# Antibody changes against the CG31559 glutaredoxin domain

The target was the glutaredoxin domain of *Drosophila melanogaster* glutaredoxin domain-containing cysteine-rich protein CG31559.

Target sequence (residues cited without a prefix): NAKNFKEKDLGKVVLYTTSMGIIRETYTKCANVKQILRTLLVKFEERDVFMSVEYQAEMRQRMQSGQVRVPQLYVEGQHIGDAETVERMNESGELRQLLKPYKSMA

Starting Fv (H: heavy, L: light, each numbered sequentially): VH: QVQLVQSGAEVKKPGASVKVSCKASGYTFTVYLMHWVRQAPGQGLEWMGRINVILGITKYAPRLQDRVTMTRDTSTSTVYMELSSLRSEDTAVYYCARLPGWDADDDYWGQGTTVTVSS VL: DVVMTQSPLSLPVTLGQPASISCKSSQSLLDSNGNNELNWFQQRPGQSPRRLIYEASNRASGVPDRFSGSGSGTDFTLKISRVEAEDVGVYYCMQYSALSLTFGQGTRLEIK

Computed backbone of the complex, before any changes:
Amino acid sequence: NAKNFKEKDLGKVVLYTTSMGIIRETYTKCANVKQILRTLLVKFEERDVFMSVEYQAEMRQRMQSGQVRVPQLYVEGQHIGDAETVERMNESGELRQLLKPYKSMA
Amino acid sequence: QVQLVQSGAEVKKPGASVKVSCKASGYTFTVYLMHWVRQAPGQGLEWMGRINVILGITKYAPRLQDRVTMTRDTSTSTVYMELSSLRSEDTAVYYCARLPGWDADDDYWGQGTTVTVSS
Amino acid sequence: DVVMTQSPLSLPVTLGQPASISCKSSQSLLDSNGNNELNWFQQRPGQSPRRLIYEASNRASGVPDRFSGSGSGTDFTLKISRVEAEDVGVYYCMQYSALSLTFGQGTRLEIK
Repeated sequence: NAKNFKEKDLGKVVLYTTSMGIIRETYTKCANVKQILRTLLVKFEERDVFMSVEYQAEMRQRMQSGQVRVPQLYVEGQHIGDAETVERMNESGELRQLLKPYKSMA
Repeated sequence: QVQLVQSGAEVKKPGASVKVSCKASGYTFTVYLMHWVRQAPGQGLEWMGRINVILGITKYAPRLQDRVTMTRDTSTSTVYMELSSLRSEDTAVYYCARLPGWDADDDYWGQGTTVTVSS
Repeated sequence: DVVMTQSPLSLPVTLGQPASISCKSSQSLLDSNGNNELNWFQQRPGQSPRRLIYEASNRASGVPDRFSGSGSGTDFTLKISRVEAEDVGVYYCMQYSALSLTFGQGTRLEIK
């Protein structure tokens, strides 16, 4: 039962992604978002939809869509956006502000 | 310089509610979680909960979660903690605190707000 | 909830002598990077708390080097190498490994 994603994901930064790309554009977008998060030193959980039927179903429910579109970034269960949104927020500095509380102590 | 300035002392009767404010200044309000911690007379520190200031998402201590509400107003850099159905054991000093989790940034605490619950 | 247990709860110490405070957690506080998610706080009489130690062993800004933290996993220690009069107060460990933060009961340090 996936009806309480907000409670399940409290404290987490979650990126739905693919490690394998039949579609090169999708793979590249996922790689770019991962790089942005790593550059910001954010501790995040990757949920690879290529490797998991359960993550695919989870995404369809959360997005209320029959299509699974990655990447998608969530912070504490709240949907932040796709690659375009993340990139725009990174360029403006908004992403760094949002994600500061989840920074990893490397 | 960083300041967390809290609203003044409150005296309440059992069954009432109290709402304490905490105004932040001297730092980028939105890049830290804000925590609330209370301390009953002669007792230790008790974490009550915290709020993500940008998203408004909260996590409360399980013991208090049915009575506590935390909110924020980003336009005034202020967080609020409301505790309902007050009991005498809620008599305490209530602190807001910017508690750094994972980095070397300094912690900052408000001056504390004394809430006294008496009949 | 993660339970934090401090000992002793009361610690009378002679000026100039060392002090040692134990803190034990009910579960490991190590994160995936090997960092211990444990802070130590000092609360002087009549004041708000302040952080002394972060990540179990790092001194916060402005904290004298007579304070040190050690330990890993579930067992942690705060040491004061030579107690001074200004060290009177209550010391708390706090874990931030779980979503719900918890403090130890506190250790009251006093000069005998």

All structures and binding outcomes here were predicted computationally rather than measured.

## Heavy CDR2 and light CDR3

Mutant 1 changed H:Asn52, which hydrogen-bonded to target Tyr102, to Gln. The modelled interaction stayed about the same, and the starting design remained the current lead. Gln kept the bond, suggesting that the site had room for a longer amide.

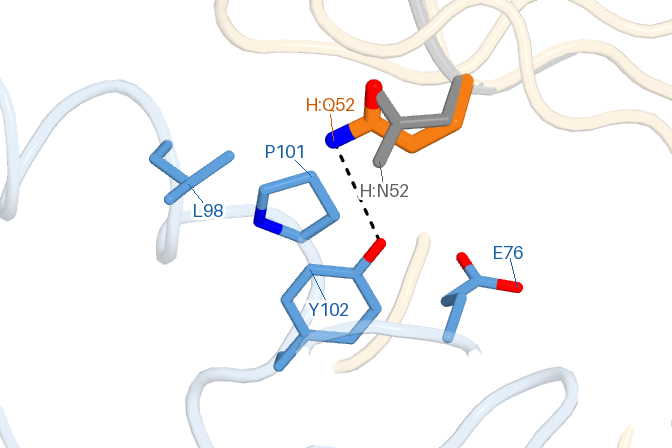
H:Asn52 (gray) to Gln (orange), with target Glu76, Leu98, Pro101 and Tyr102 in blue. Throughout, dashed lines are the polar contacts of just the one model drawn; a bond that most other predictions lack is treated as absent in the text.

Mutant 2 changed the same hydrogen-bonding residue, H:Asn52, to Leu. The modelled interaction probably got weaker, so Asn stayed. Leu lay against Glu76 and Tyr102, but nonpolar contact may not have repaid the lost hydrogen bond.

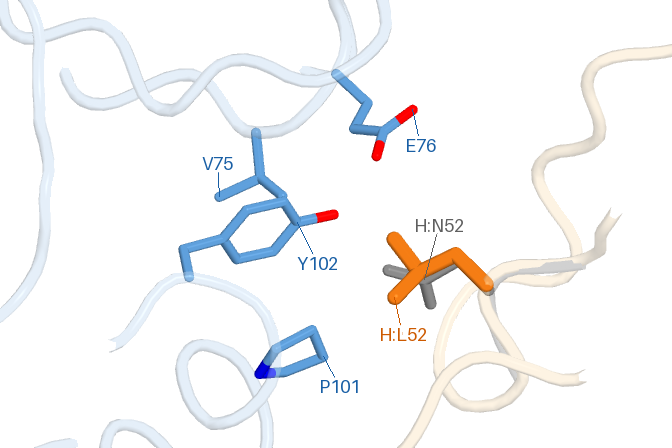
H:Asn52 to Leu, with target Val75, Glu76 and Tyr102.

Mutant 3 changed L:Leu99, which rested on Leu10, to Phe. This was expected to enhance affinity, and it became the current lead. The ring met Gly11 and Tyr102, while H:Lys59 picked up Leu10 and L:Asp31 reached Lys43. Aromatic packing against Tyr102 may have contributed, although other contacts shifted too.

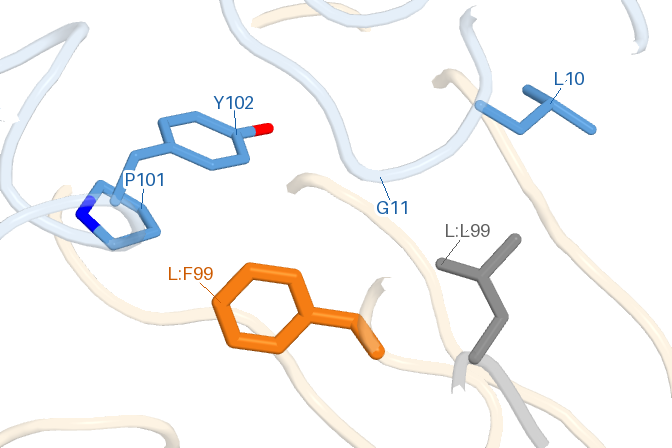
L:Leu99 to Phe, with target Leu10, Gly11 and Tyr102.

## The CDR1 loops and their neighbours

Mutant 4 combined H:Thr30 to Leu, H:Asn52 to Phe and L:Asn35 to Val. H:Thr30 had grazed Q-bearing position 97 of the target (Gln97), H:Asn52 had bonded to Tyr102, and L:Asn35 had brushed Ser104 and Ala106. The set was expected to hurt greatly and was dropped. The antibody could no longer be placed reliably. Loss of the amide at H:52 was a plausible cause, but no change was isolated.

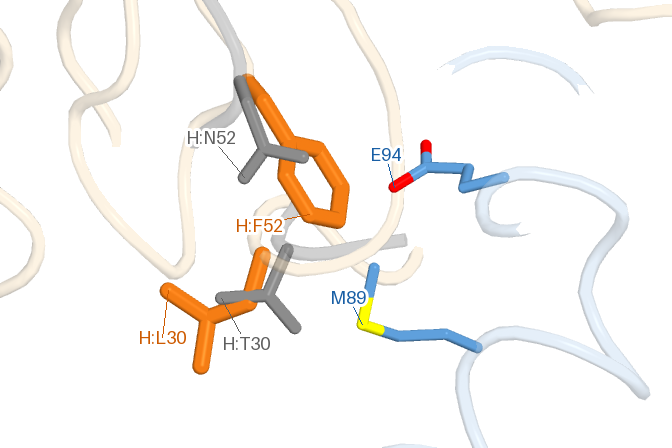
H:Asn52 to Phe and H:Thr30 to Leu, with the old binder overlaid on the new pose beside target Met89 and Glu94.

Mutant 5 combined H:Pro100 to Ser, L:Asn33 to Asp and L:Ser97 to Pro. L:Asn33 had lightly touched Lys43 and Ser104; the others had no consistent target contact. The modelled interaction got weaker, and none was kept. L:Asp33 met Ala106, and H:Trp102 shifted from Lys43 and Tyr102 toward Pro101 and Lys103. Removing one proline and adding another may have reshaped the CDR3 loops.

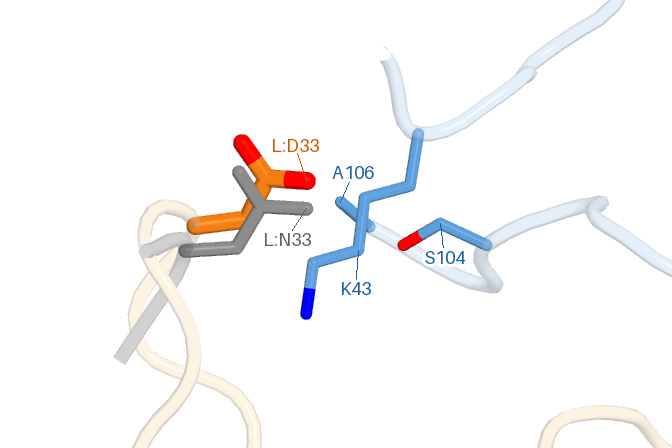
L:Asn33 to Asp, with target Lys43, Ser104 and Ala106.

Mutant 6 changed L:Asn35, at the fringe of Ser104 and Ala106, to Phe. Predicted affinity hardly moved, so the current lead stood. Phe settled against Met105, but H:Trp102 and L:Asp31 lost hold of Lys43, perhaps cancelling the gain.

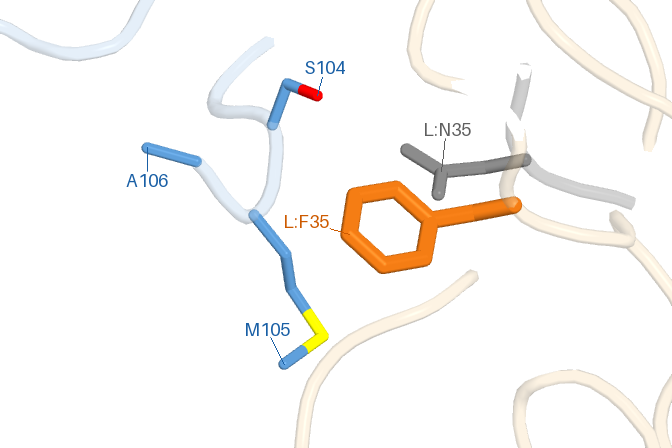
L:Asn35 to Phe, with target Ser104, Met105 and Ala106.

Mutant 7 changed H:Leu33, which sat against Pro101, to Met. This was expected to help slightly and was carried forward. Met kept Pro101 and also reached Tyr102, probably because its flexible, unbranched chain extended farther along that hydrophobic surface.

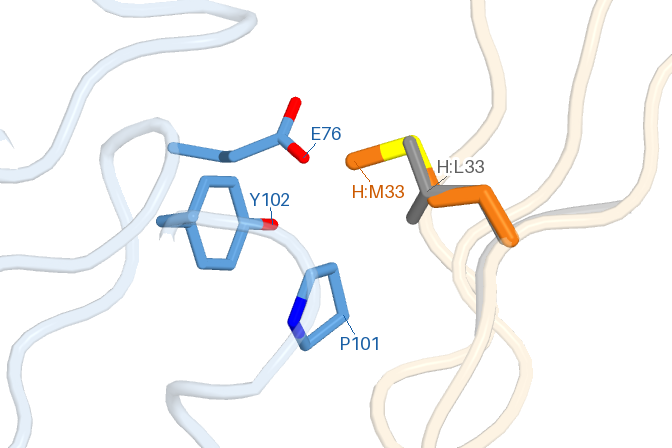
H:Leu33 to Met, with target Glu76, Pro101 and Tyr102.

Mutant 8 changed L:Glu37, a salt-bridge partner of Lys43, to Tyr. The modelled interaction was essentially unchanged, and Glu stayed. Tyr hydrogen-bonded to Lys43, while H:Trp102 and L:Tyr96 gained contact with Met105. Together these may have made up for the missing charge pair.

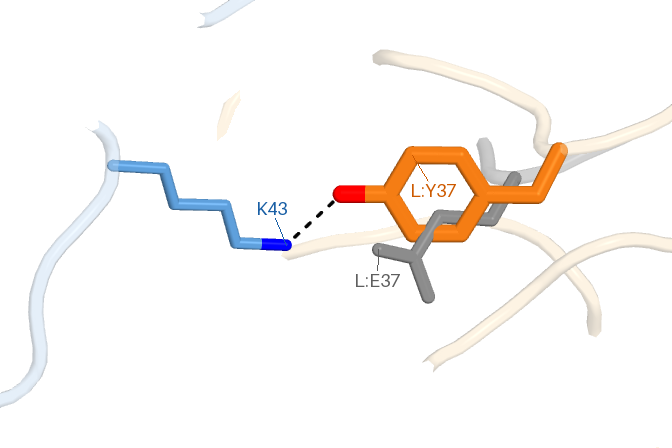
L:Glu37 to Tyr, with target Lys43.

Mutant 9 changed H:Asn52, still bonded to Tyr102, to Ile. This was expected to reduce affinity sharply and was discarded. No dependable pose emerged. Like Leu, Ile could not supply the side-chain hydrogen bond, and its branching near the backbone may have fitted even less well.

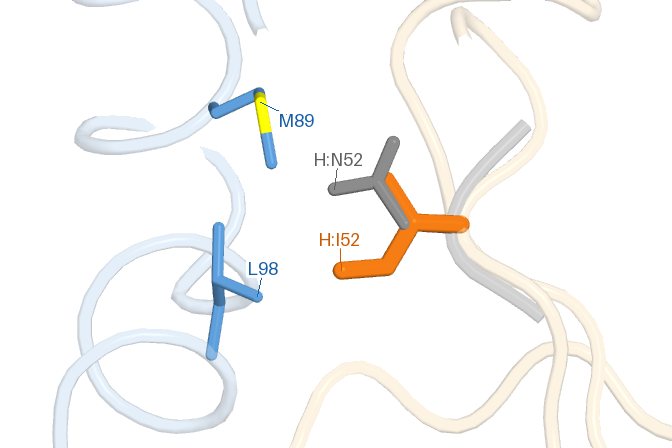
H:Asn52 to Ile, with the old binder overlaid on the new pose beside target Met89 and Leu98.

Mutant 10 combined H:Val31 to Ser, H:Trp102 to Tyr and L:Glu37 to Tyr. H:Val31 had contacted Gln97 and Lys100, and L:Glu37 had paired with Lys43. H:Trp102 had lain against Lys43, Tyr102 and Ser104, with a backbone-to-backbone hydrogen bond to Met105. The modelled interaction got far weaker, and the set was dropped. The pose was too uncertain to interpret. Since L:Tyr37 had been tolerated alone, altering both neighbours of Lys43 together may have been costly.

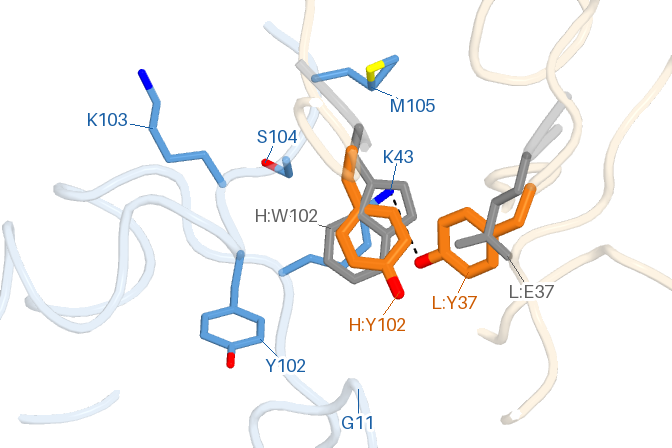
H:Trp102 to Tyr and L:Glu37 to Tyr, with target Lys43, Tyr102, Ser104 and Met105.

Mutant 11 changed H:Val31, which leaned on Gln97 and Lys100, to Pro. It was expected neither to help nor to hurt, and was not kept. Pro, also compact and nonpolar, held the same contacts, which apparently sufficed even though H:Asp103 lost its salt bridge to Lys100.

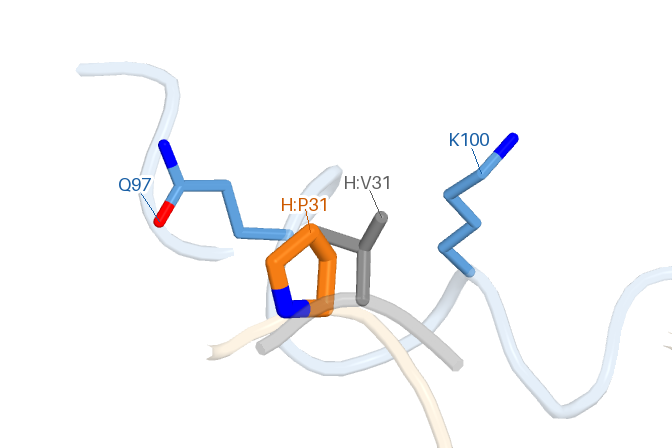
H:Val31 to Pro, with target Gln97 and Lys100.

Mutant 12 changed H:Val31 to Ser at that same Gln97 and Lys100 patch. Predicted affinity again held level, and Val stayed. Ser touched both residues and H:Thr30 hydrogen-bonded to Gln97, while the H:Asp103 bridge was lost. The position seemed to accept small side chains of either polarity.

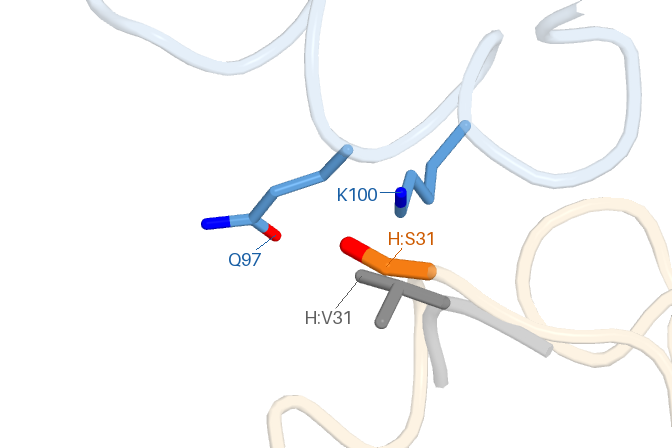
H:Val31 to Ser, with target Gln97 and Lys100.

## Around target Leu10 and Gly11

Mutant 13 changed H:Lys59, which lay along Leu10, to Trp. The modelled interaction became much weaker, so Lys was retained. No trustworthy pose remained to explain why, though a rigid indole may have been too bulky for space that suited a flexible chain.

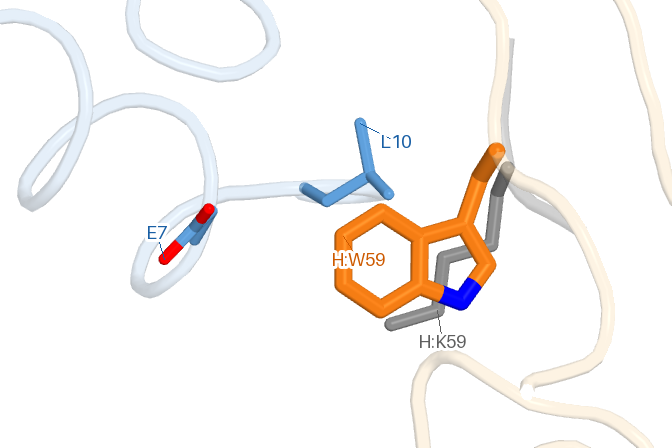
H:Lys59 to Trp, with target Glu7 and Leu10.

Mutant 14 changed L:Phe99, which contacted Gly11 and Tyr102, back to Leu. Little difference in affinity was expected, and Phe stayed. Leu returned to Leu10, and L:Asn33 regained a hydrogen bond to Ser104. The ring's earlier advantage seemed to depend on context, perhaps because H:Met33 now also covered Tyr102.

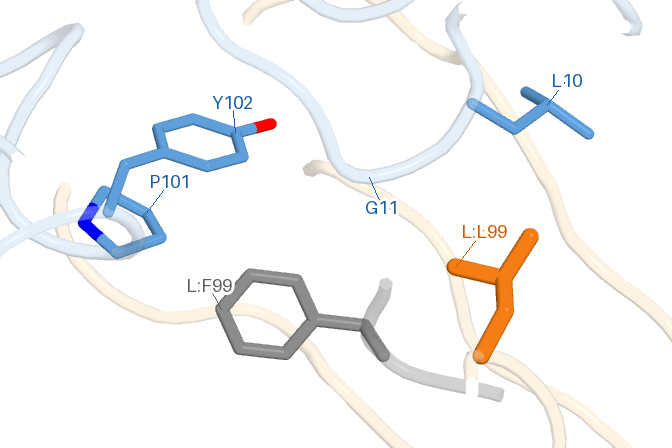
L:Phe99 to Leu, with target Leu10, Gly11 and Tyr102.

Mutant 15 changed L:Ala98, which only skimmed Leu10 and Gly11, to Gly. The modelled interaction got stronger, making this the current lead. Gly remained just as peripheral, and H:Trp102 gained contact with Lys103. The contacts explained little; glycine may have let the loop relax.

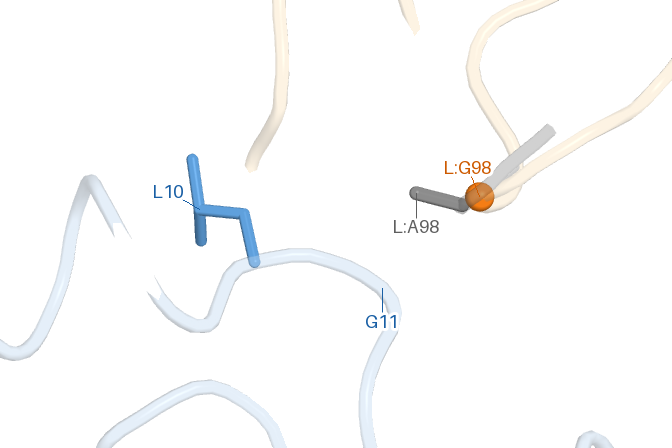
L:Ala98 to Gly, with target Leu10 and Gly11.

## Heavy CDR2 and CDR3

Mutant 16 combined H:Asn52 to Gln, H:Ile54 to Phe and L:Asn33 to Asp. H:Asn52 had bonded to Tyr102, H:Ile54 had covered Gln97 and Leu98, and L:Asn33 had brushed Ser104. The combination was expected to enhance affinity, and all three changes were kept. H:Gln52 retained the Tyr102 bond, added another to the Leu98 backbone and touched Glu76. H:Phe54 stayed on Gln97 and Leu98, while L:Asp33 sat loosely by Lys43 and Ser104. The longer amide, broader ring and nearby negative charge could each have contributed. None could be credited separately, and Gln alone had earlier been neutral.

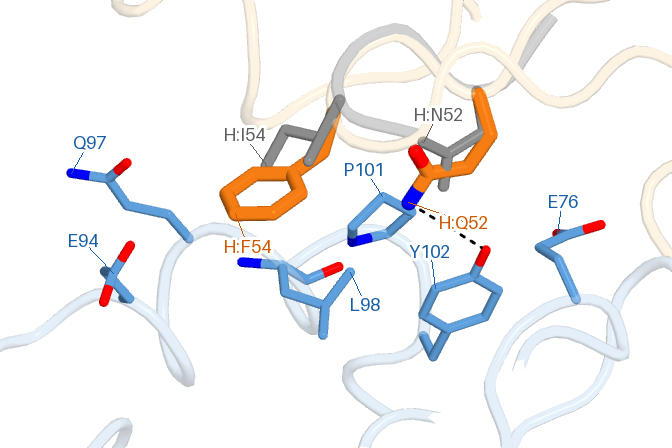
H:Asn52 to Gln and H:Ile54 to Phe, with target Glu76, Gln97, Leu98 and Tyr102.

Mutant 17 changed H:Trp102, then against target Lys43 and Tyr102, to Tyr. The modelled interaction was about as strong as before, and Trp stayed. The smaller ring contacted Lys43 and Ser104, so either aromatic seemed workable. This suggested that mutant 10 had suffered from its combination of changes, although the background now differed.

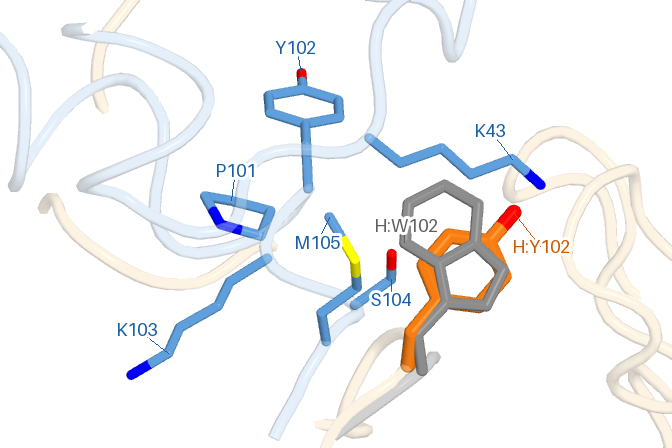
H:Trp102 to Tyr, with target Lys43, Tyr102 and Ser104.

## The whole interface

Mutant 16 was the best design overall, with a modelled interaction far stronger than at the start. It carried H:Met33, H:Gln52, H:Phe54, L:Asp33, L:Gly98 and L:Phe99.

Final sequence: VH: QVQLVQSGAEVKKPGASVKVSCKASGYTFTVYMMHWVRQAPGQGLEWMGRIQVFLGITKYAPRLQDRVTMTRDTSTSTVYMELSSLRSEDTAVYYCARLPGWDADDDYWGQGTTVTVSS VL: DVVMTQSPLSLPVTLGQPASISCKSSQSLLDSDGNNELNWFQQRPGQSPRRLIYEASNRASGVPDRFSGSGSGTDFTLKISRVEAEDVGVYYCMQYSGFSLTFGQGTRLEIK

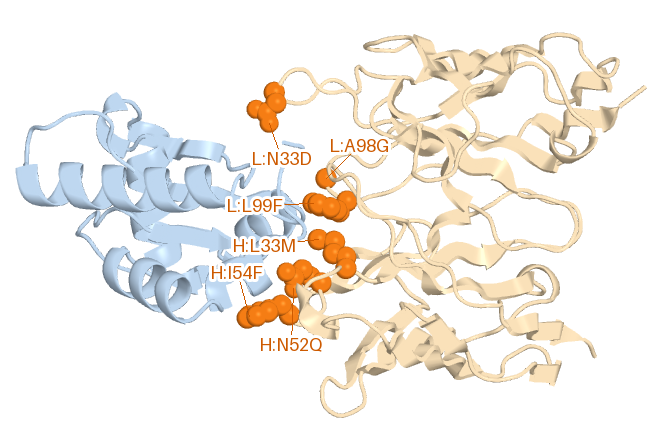
The final complex, with the target pale blue, the binder pale orange and side chains that differ from the start as orange spheres.

The predictions favored a binder that surrounded target Tyr102, with a hydrogen-bonding amide at H:52, flexible Met at H:33 and Phe, or in some settings Leu, at L:99. An aromatic at H:102 lay against Lys43, and Gly was preferred at L:98. Hydrophobic side chains at H:54, H:55 and H:57 covered the surface from Gln97 and Leu98 to Val75, Glu76 and Gln78, while a small residue sufficed at H:31.

The favored design also matched the target's charges: H:Arg50 paired with Glu76, H:Asp103 and H:Asp105 with Lys100, and L:Asp31 and L:Glu37 with Lys43, though not every bridge appeared essential.

The predictions argued against nonpolar residues at H:52, Trp at H:59, and the combined changes that moved CDR3 prolines or replaced H:Val31, H:Trp102 and L:Glu37 at once. Extra contact with Met105 brought no expected gain when it came at the cost of contact with Lys43.